# Pairing a minibinder with a strand of ester cyclase

An exposed β-strand poses a double chemical problem. Its backbone offers hydrogen bonds only to a partner in the proper register, and that partner must also accommodate the surrounding side chains, here a mix of aromatic, aliphatic and positively charged groups. Our target is an ester cyclase from the Terrabacteria group, and the binder has 63 residues. Nothing here is measured: all structures and outcomes are computed.

Target sequence: MPDTELERNKAVVRRMVDEVLNEGRLDAIDELYAPALAAGARRWIAPFRASFPDMHMDVVDLIAEGDKVVGRFTCSGTHLGEWLRDAPTGRRFEKVDEVYIFRLRAGRIIHAWGIEDTLGRLEQLGLR

Starting binder: MDEEEALMILMIDENGNVYFLLLDNDDVYLLKMDADGDVDFYFFDGDDVDIYFDDDDLVLRRR

Predicted starting complex, target first:
Amino acid sequence: MPDTELERNKAVVRRMVDEVLNEGRLDAIDELYAPALAAGARRWIAPFRASFPDMHMDVVDLIAEGDKVVGRFTCSGTHLGEWLRDAPTGRRFEKVDEVYIFRLRAGRIIHAWGIEDTLGRLEQLGLR
Amino acid sequence: MDEEEALMILMIDENGNVYFLLLDNDDVYLLKMDADGDVDFYFFDGDDVDIYFDDDDLVLRRR
């Protein structure tokens, strides 16, 4: 039995990665996140893109079950703006692991939880 | 043996609050940005507390 809702939910997460994170189309947030989350999502994403304007997130795995999508990602970018109160180093980080669990309702993200290899990112930037 | 740990946990809850939790060795930093733009910053000594997200709730317990 096809699970078209599961595929729809994975497609929402993939669009969030491709359009918002990688292409910087922050207006797409209003299509992909529930209205209550849109401002928060912008405050999560816009500063990171300002710090790493060439950031690129790769989707390694997407797994959907029920109302959840689990994504395994790697992120790369160049440290060109302040991040975690550190002045930009001009260095790159490559393929830092990130895992996020999104919950969706009616094709929109209503909750996100994620964990990021911050030590790996800081080490590659020369900040640890 | 040196063991360096730095881990960021991010959550956006159903009300639009954003939490950044940075676990930096034994230090715990929490930045909360609520839906209307207010920002609160907290610091905890990780040796003294357990802190985690339980669904949409931030849970803090003394050790």
């Amino acid at each position: 039995m096809p699970d078209t809702e599961l595929e729809r939910n994975k497609a929402v997460v993939r669009r969030m990665v491709d359009e918002v994170l990688n292409e910087g189309r922050l207006d797409a947030i209003d299509e992909l996140y529930a209205p209550a989350l849109a401002a928060g999502a912008r405050r999560w994403i816009a500063p990171f893109r300002a710090s790493f304007p060439d950031m690129h997130m790769d989707v390694v795995d997407l797994i959907a079950e029920g109302d959840k999508v689990v994504g395994r990602f790697t992120c790369s970018g160049t440290h060109l703006g302040e991040w975690l109160r550190d002045a930009p180093t001009g260095r790159r980080f490559e393929k830092v692991d990130e895992v996020y669990i999104f919950r969706l309702r009616a094709g929109r993200i209503i909750h996100a939880w994620g964990i990021e290899d911050t030590l790996g990112r800081l080490e590659q930037l020369g900040l640890r | 043996m040196d063991e360096e740990e730095a881990l960021m946990i991010l959550m956006i809850d159903e009300n639009g609050n954003v939490y950044f939790l940075l676990l930096d060795n034994d230090d715990v930093y929490l930045l909360k940005m609520d839906a209307d733009g207010d920002v609160d910053f907290y610091f905890f000594d990780g040796d003294d507390v357990d802190i985690y997200f339980d669904d949409d709730d931030l849970v803090l317990r003394r050790r």

The binder's first strand pairs with the target backbone between A112 and L119. Each mutant is compared with the parent sequence, the best design up to that point, and all mutations are in the binder.

## 1. E4K and F20W

Do E4K and F20W tend to improve or spoil binding?

Prediction: They tend to spoil it. Binder loop position 4 still touches target L119, and position 20, in the second strand, still meets target W44. Lysine may be unwelcome near target R128, or tryptophan too bulky, but no lost contact explains the decline. The starting design remains the parent sequence.

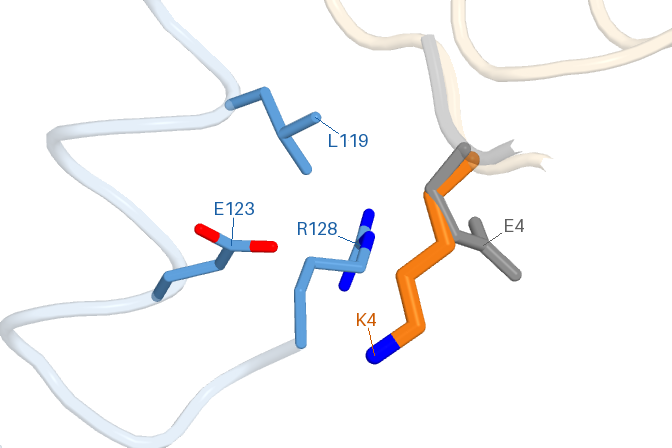
E4K with target L119, E123 and R128, showing the old side chain in gray, the new in orange and target residues in blue. Throughout, dashed lines are the polar contacts of just the one model drawn; only those that persist from model to model count as bonds in the text.

## 2. E14G and D56N

Suppose we consider ordering the E14G, D56N mutant. Does it bind better or worse than the parent sequence?

Prediction: Far worse, with no reliable bound arrangement. In the parent's loops, E14 forms a salt bridge with target R103 and touches target I110, while D56 hydrogen-bonds to target H111. Removing negative charge beside this basic patch may be responsible, though either mutation could dominate.

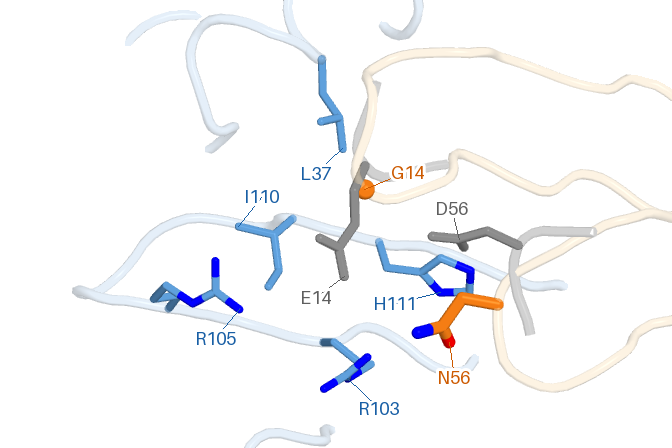
E14G and D56N with target L37, R103, R105, I110 and H111.

## 3. L7F and D36L

Say we engineer in L7F and D36L. Gain, loss, or no real change in binding?

Prediction: No real change. Either side chain at first-strand position 7 rests against target I115, and the new loop leucine only grazes target R43. Binder A6 adds a backbone hydrogen bond to target T118 without evident benefit, so the parent sequence stays.

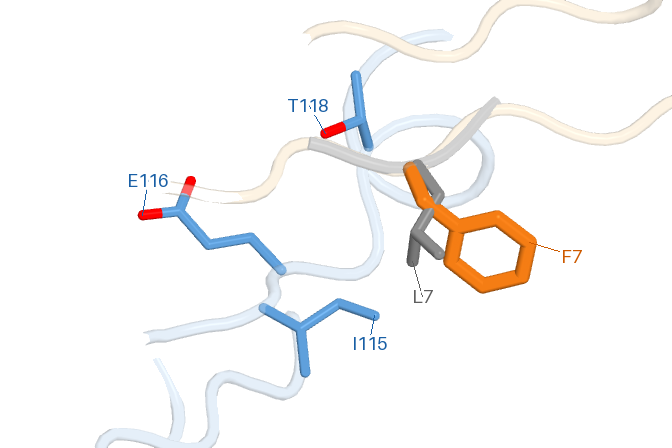
L7F with target I115, E116 and T118.

## 4. I9Y and G16F

Are I9Y and G16F bad news for binding?

Prediction: Yes, very bad news, and the mutant cannot be placed with confidence. In the parent, first-strand I9 nestles against target W113 and I115, while second-strand G16 skims target A36, L37 and G40. An aromatic ring at either position may crowd the interface.

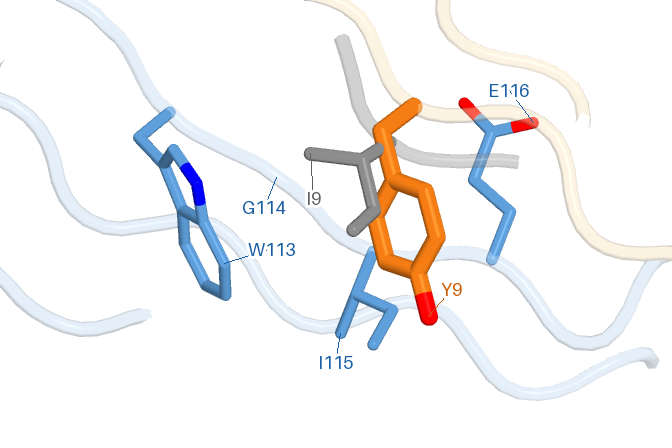
I9Y, laid onto the parent's pose, with target W113, G114, I115 and E116.

## 5. M8L and F43E

Would M8L and F43E tend to improve or spoil binding?

Prediction: They tend to improve it. First-strand position 8 keeps its backbone hydrogen bonds to target E116 and T118, while its packing shifts from target L84 to E116. In the binder's fourth strand, F43 has no lasting contact, whereas E43 forms a salt bridge with target R85. That charge pair plausibly helps, but neither mutation is tested alone. This mutant becomes the parent sequence.

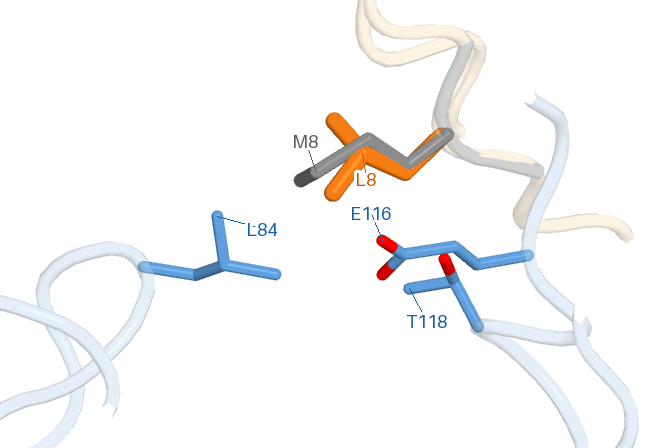
M8L with target L84, E116 and T118.

## 6. E4K and I9V

Does the E4K, I9V mutant bind better or worse than the parent sequence?

Prediction: Worse; modelled binding drops. In this parent, E4 forms a salt bridge with target R128, which lysine cannot make, although it still touches target L119. Binder V9 retains target W113 and I115 as neighbors with a smaller side chain. Charge reversal is a likely cause, and thinner packing may contribute.

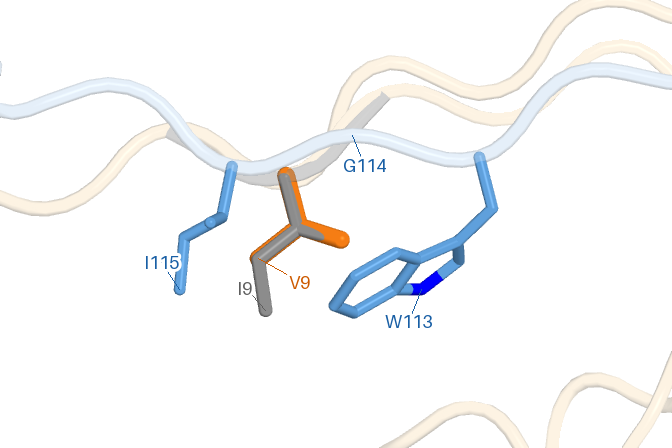
I9V with target W113, G114 and I115.

## 7. M11V and M33Q

Say we introduce M11V and M33Q. Gain, loss, or no real change?

Prediction: A large loss. Binder M11, in the first strand, spans target H111 and W113, but valine reaches only W113. Third-strand position 33 stays against target R43, while binder E14 loses a salt bridge to target R105. Valine's short reach may matter, though M33Q could share the blame.

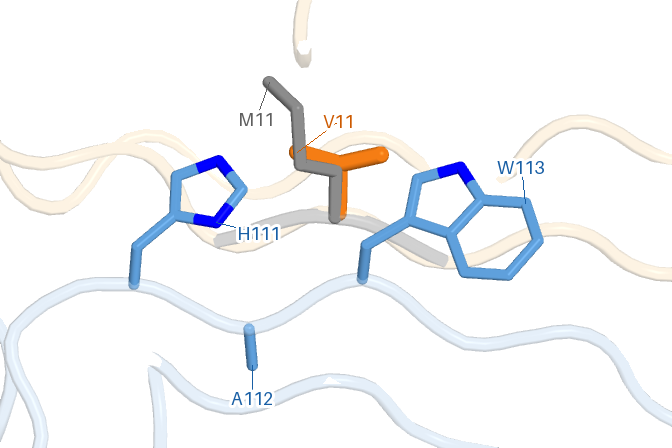
M11V with target H111, A112 and W113.

## 8. M11Q, D13N and M33I

Is the combination of M11Q, D13N and M33I bad news for binding?

Prediction: Yes, it is bad news. Binder Q11 still spans target H111 and W113, N13 remains peripheral, and I33 still meets target R43. The losses lie elsewhere: binder D34's backbone hydrogen bond to target R43, and binder F53's contact with target W113. This suggests a subtle shift of the sheet.

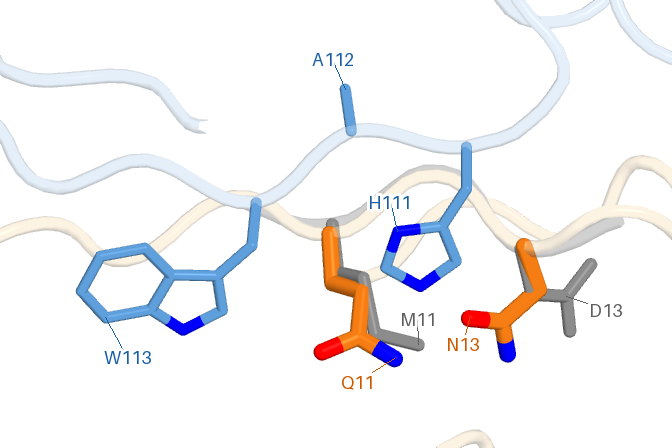
M11Q and D13N with target H111, A112 and W113.

## 9. A6G, L22F and F41I

Do A6G, L22F and F41I tend to improve or spoil binding?

Prediction: They spoil it severely, leaving no trustworthy complex. The parent's A6 sits against target T118 and L119 and pairs with the L119 backbone. Binder L22 brushes target L84 and T118, and binder F41 brushes target R85. Glycine may loosen the first strand, while the other mutations could disturb the second and fourth.

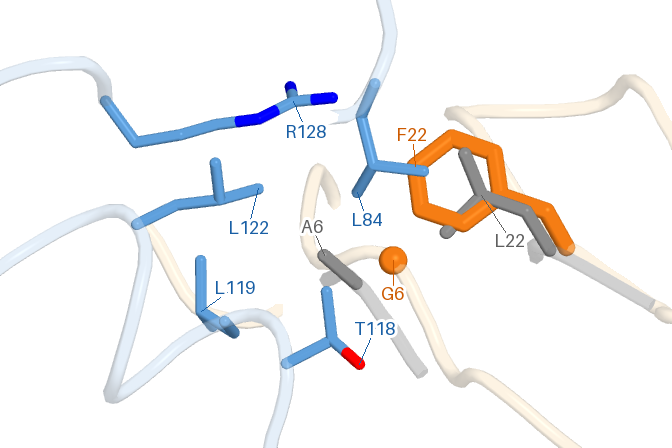
A6G and L22F with target L84, T118, L119, L122 and R128.

## 10. L10F and M11Q

If we order the L10F, M11Q mutant, should we expect better or worse binding?

Prediction: Neither; it is about the same. Like leucine, binder F10 contacts target W44 and Y100 and pairs with target G114. Binder I9 loses its packing, and binder D56 trades a hydrogen bond to target H111 for a salt bridge with target K68. Gains and losses may cancel, and the parent sequence stays.

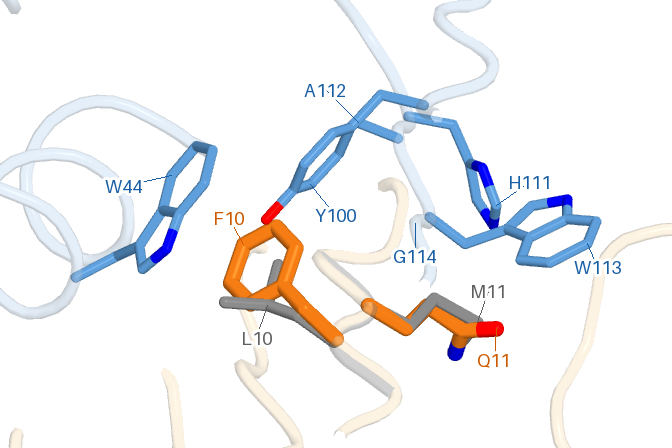
L10F and M11Q with target W44, Y100, H111, A112, W113 and G114.

## 11. L7I, L10F and I12L

Say we build in L7I, L10F and I12L. Gain, loss, or no real change?

Prediction: Gain. Binder positions 7 and 10 keep their partners. Binder I12 touches target L37 and W44, whereas L12 reaches target Y33, L37, G40 and A41, still pairing with target A112. Binder A6 gains a backbone hydrogen bond to target T118, although binder M11 and E14 let go of target W113 and R105, respectively. Leucine's shape may fit the target helix better, but the mutations share the credit. This mutant becomes the parent sequence.

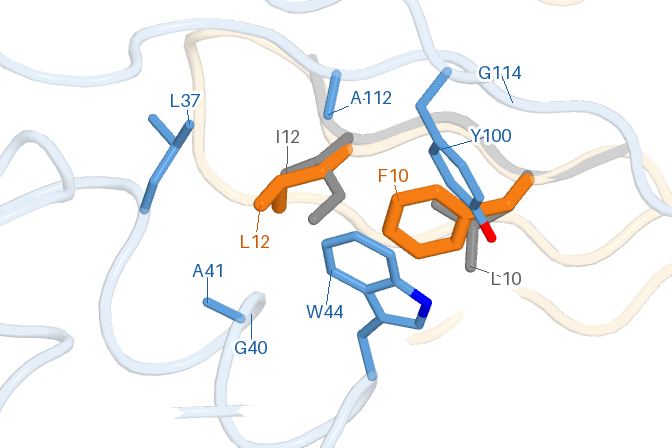
I12L and L10F with target L37, G40, A41, W44, Y100, A112 and G114.

## 12. D24G and D56L

Would D24G and D56L be bad news for binding?

Prediction: Yes, very bad news. Second-strand position 24 loses its salt bridge with target R128. Binder L56 lies against target R103 and H111 without aspartate's polar bonds to them. Binder E4 also leaves target L119, and binder E14 loses its salt bridge to target R103. Poorer charge matching is a plausible cause, perhaps compounded by glycine in a strand.

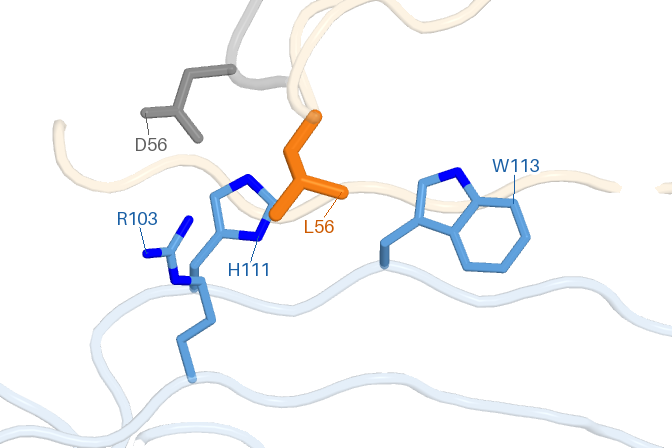
D56L with target R103, H111 and W113.

## 13. A6I and D13H

Are A6I and D13H likely to improve or spoil binding?

Prediction: They tend to spoil it. Binder I6 additionally reaches target L122 and R128 but loses the backbone hydrogen bond to target T118. Binder H13, like aspartate, only skims the target, and binder M11 regains target W113. More contact need not help: extra bulk may disturb the strand pairing.

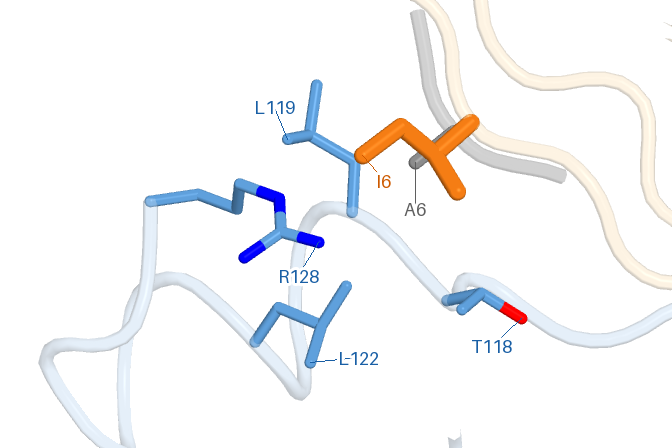
A6I with target T118, L119, L122 and R128.

## 14. N15Y, A35G and F53T

Does the N15Y, A35G, F53T mutant bind better or worse than the parent sequence?

Prediction: Far worse; computed binding drops sharply. Binder loop positions 15 and 35 remain marginal. In the fifth strand, F53T replaces aromatic packing against target W113 with a hydrogen bond, probably a poor exchange. Binder E14 also loses touch with target I110, and binder D56 rearranges against target H111.

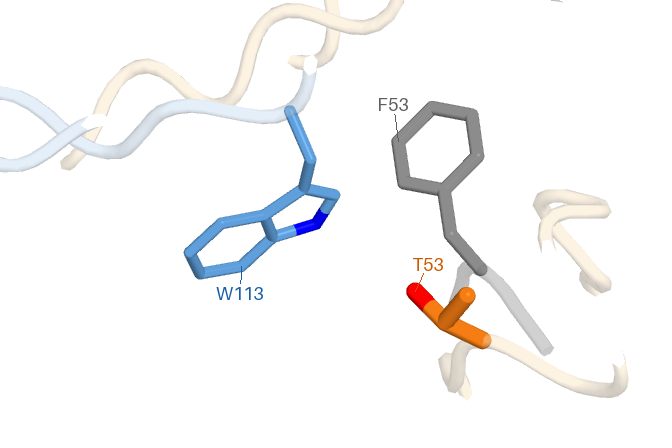
F53T with target W113.

## 15. D34S and D57G

Say we make D34S and D57G. Gain, loss, or no real change?

Prediction: Gain. Third-strand position 34 goes from grazing target R43 to making a backbone hydrogen bond with it. Binder loop position 57 has no lasting target contact either way, though glycine could relax the loop. Binder D56 loses its polar bonds to target R103 and H111, suggesting that these are dispensable here. Both mutations enter the parent sequence.

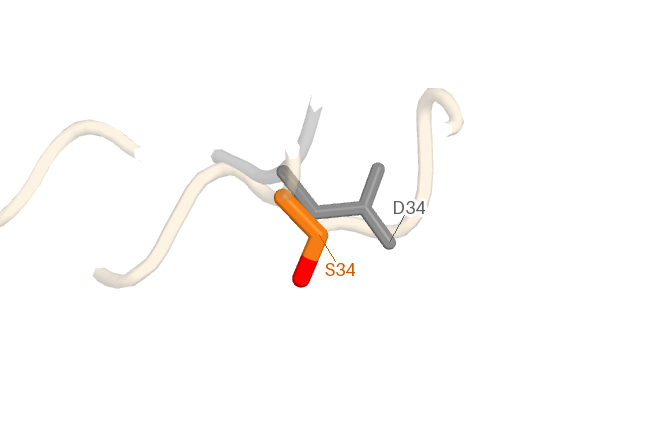
D34S, with no target residue close enough to draw.

## 16. N15K and D45K

Are N15K and D45K bad news for binding?

Prediction: No, neither good nor bad. Binder position 15 still only brushes target A36, and fourth-strand position 45 makes no consistent contact, which may explain the tolerance for lysine. Binder E14 regains its salt bridge to target R105 without clear benefit. The parent sequence stays.

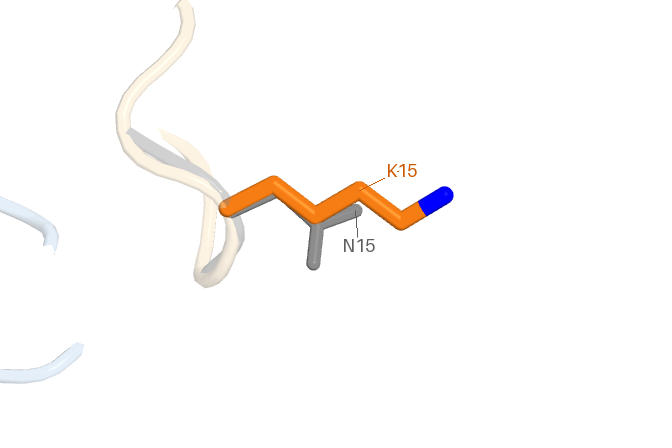
N15K, with no target residue near enough to show.

## 17. F10L, L12R and S34N

Do F10L, L12R and S34N tend to improve or spoil binding?

Prediction: They spoil it badly, and no dependable binding mode emerges. In the parent, F10 meets target W44 and Y100, L12 occupies the largely nonpolar patch around target L37, and S34 bonds to target R43. Earlier parents tolerate leucine at position 10, so burying arginine's charge is the leading suspect, though it is not isolated.

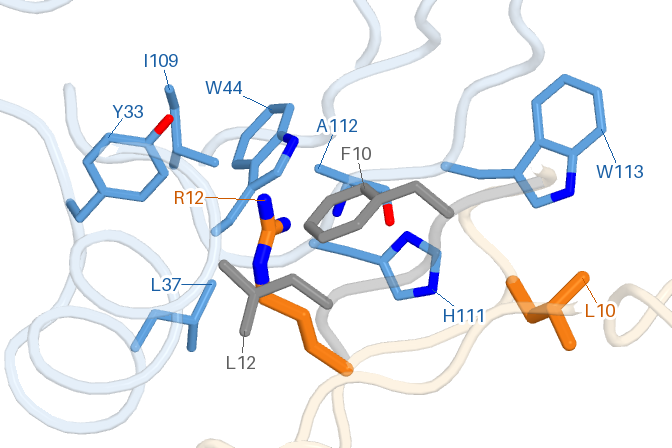
L12R and F10L, laid onto the parent's pose, with target Y33, L37, W44, I109, H111, A112 and W113.

## 18. E4N and D54T

Would the E4N, D54T mutant bind better or worse than the parent sequence?

Prediction: Worse; expected binding drops. Binder N4 still touches target L119, loop residue T54 newly grazes target H111, and binder M11 regains target W113. However, binder E43 loses its salt bridge to target R85. That loss, or the reduced negative charge, may explain the result, and neither mutation is kept.

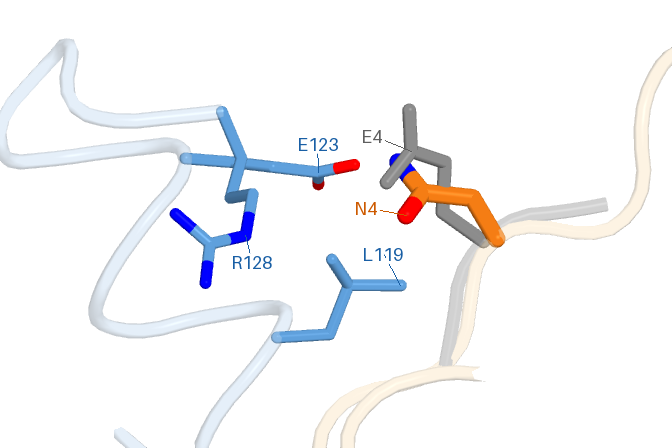
E4N with target L119, E123 and R128.

## What this target wants from a binder

The best design is mutant 15, which carries L7I, M8L, L10F, I12L, D34S, F43E and D57G. It is predicted to bind far better than the starting design, with a confidently modelled interface.

Final binder: MDEEEAILIFMLDENGNVYFLLLDNDDVYLLKMSADGDVDFYEFDGDDVDIYFDDDGLVLRRR

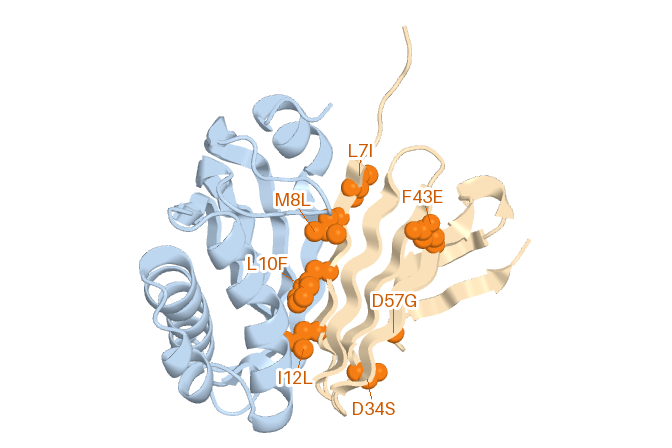
The final complex, with the target pale blue, the binder pale orange and side chains that differ from the start as orange spheres.

The predictions favor a first strand whose positions 6, 8, 10 and 12 hydrogen-bond along the target backbone from L119 to A112. Its preferred side chains are nonpolar: small alanine at 6, aliphatic residues at 7 to 9, phenylalanine or leucine at 10 against target W44 and Y100, long methionine at 11, and leucine at 12 against the target helix.

Around this strand, they favor an aromatic ring at binder position 53 for target W113 and a backbone hydrogen bond between position 34 and target R43. Acidic residues at binder positions 14, 24 and 43 meet target R103, R128 and R85, respectively, and glutamate also appears preferable at 4.

Because every mutant combines mutations, these single-position preferences remain inferences. With that caution, the predictions favor avoiding glycine at binder positions 6, 14 and 24, extra bulk at 6, 9 and 16, short side chains at 11 and 53, and positive charge at 4 or 12.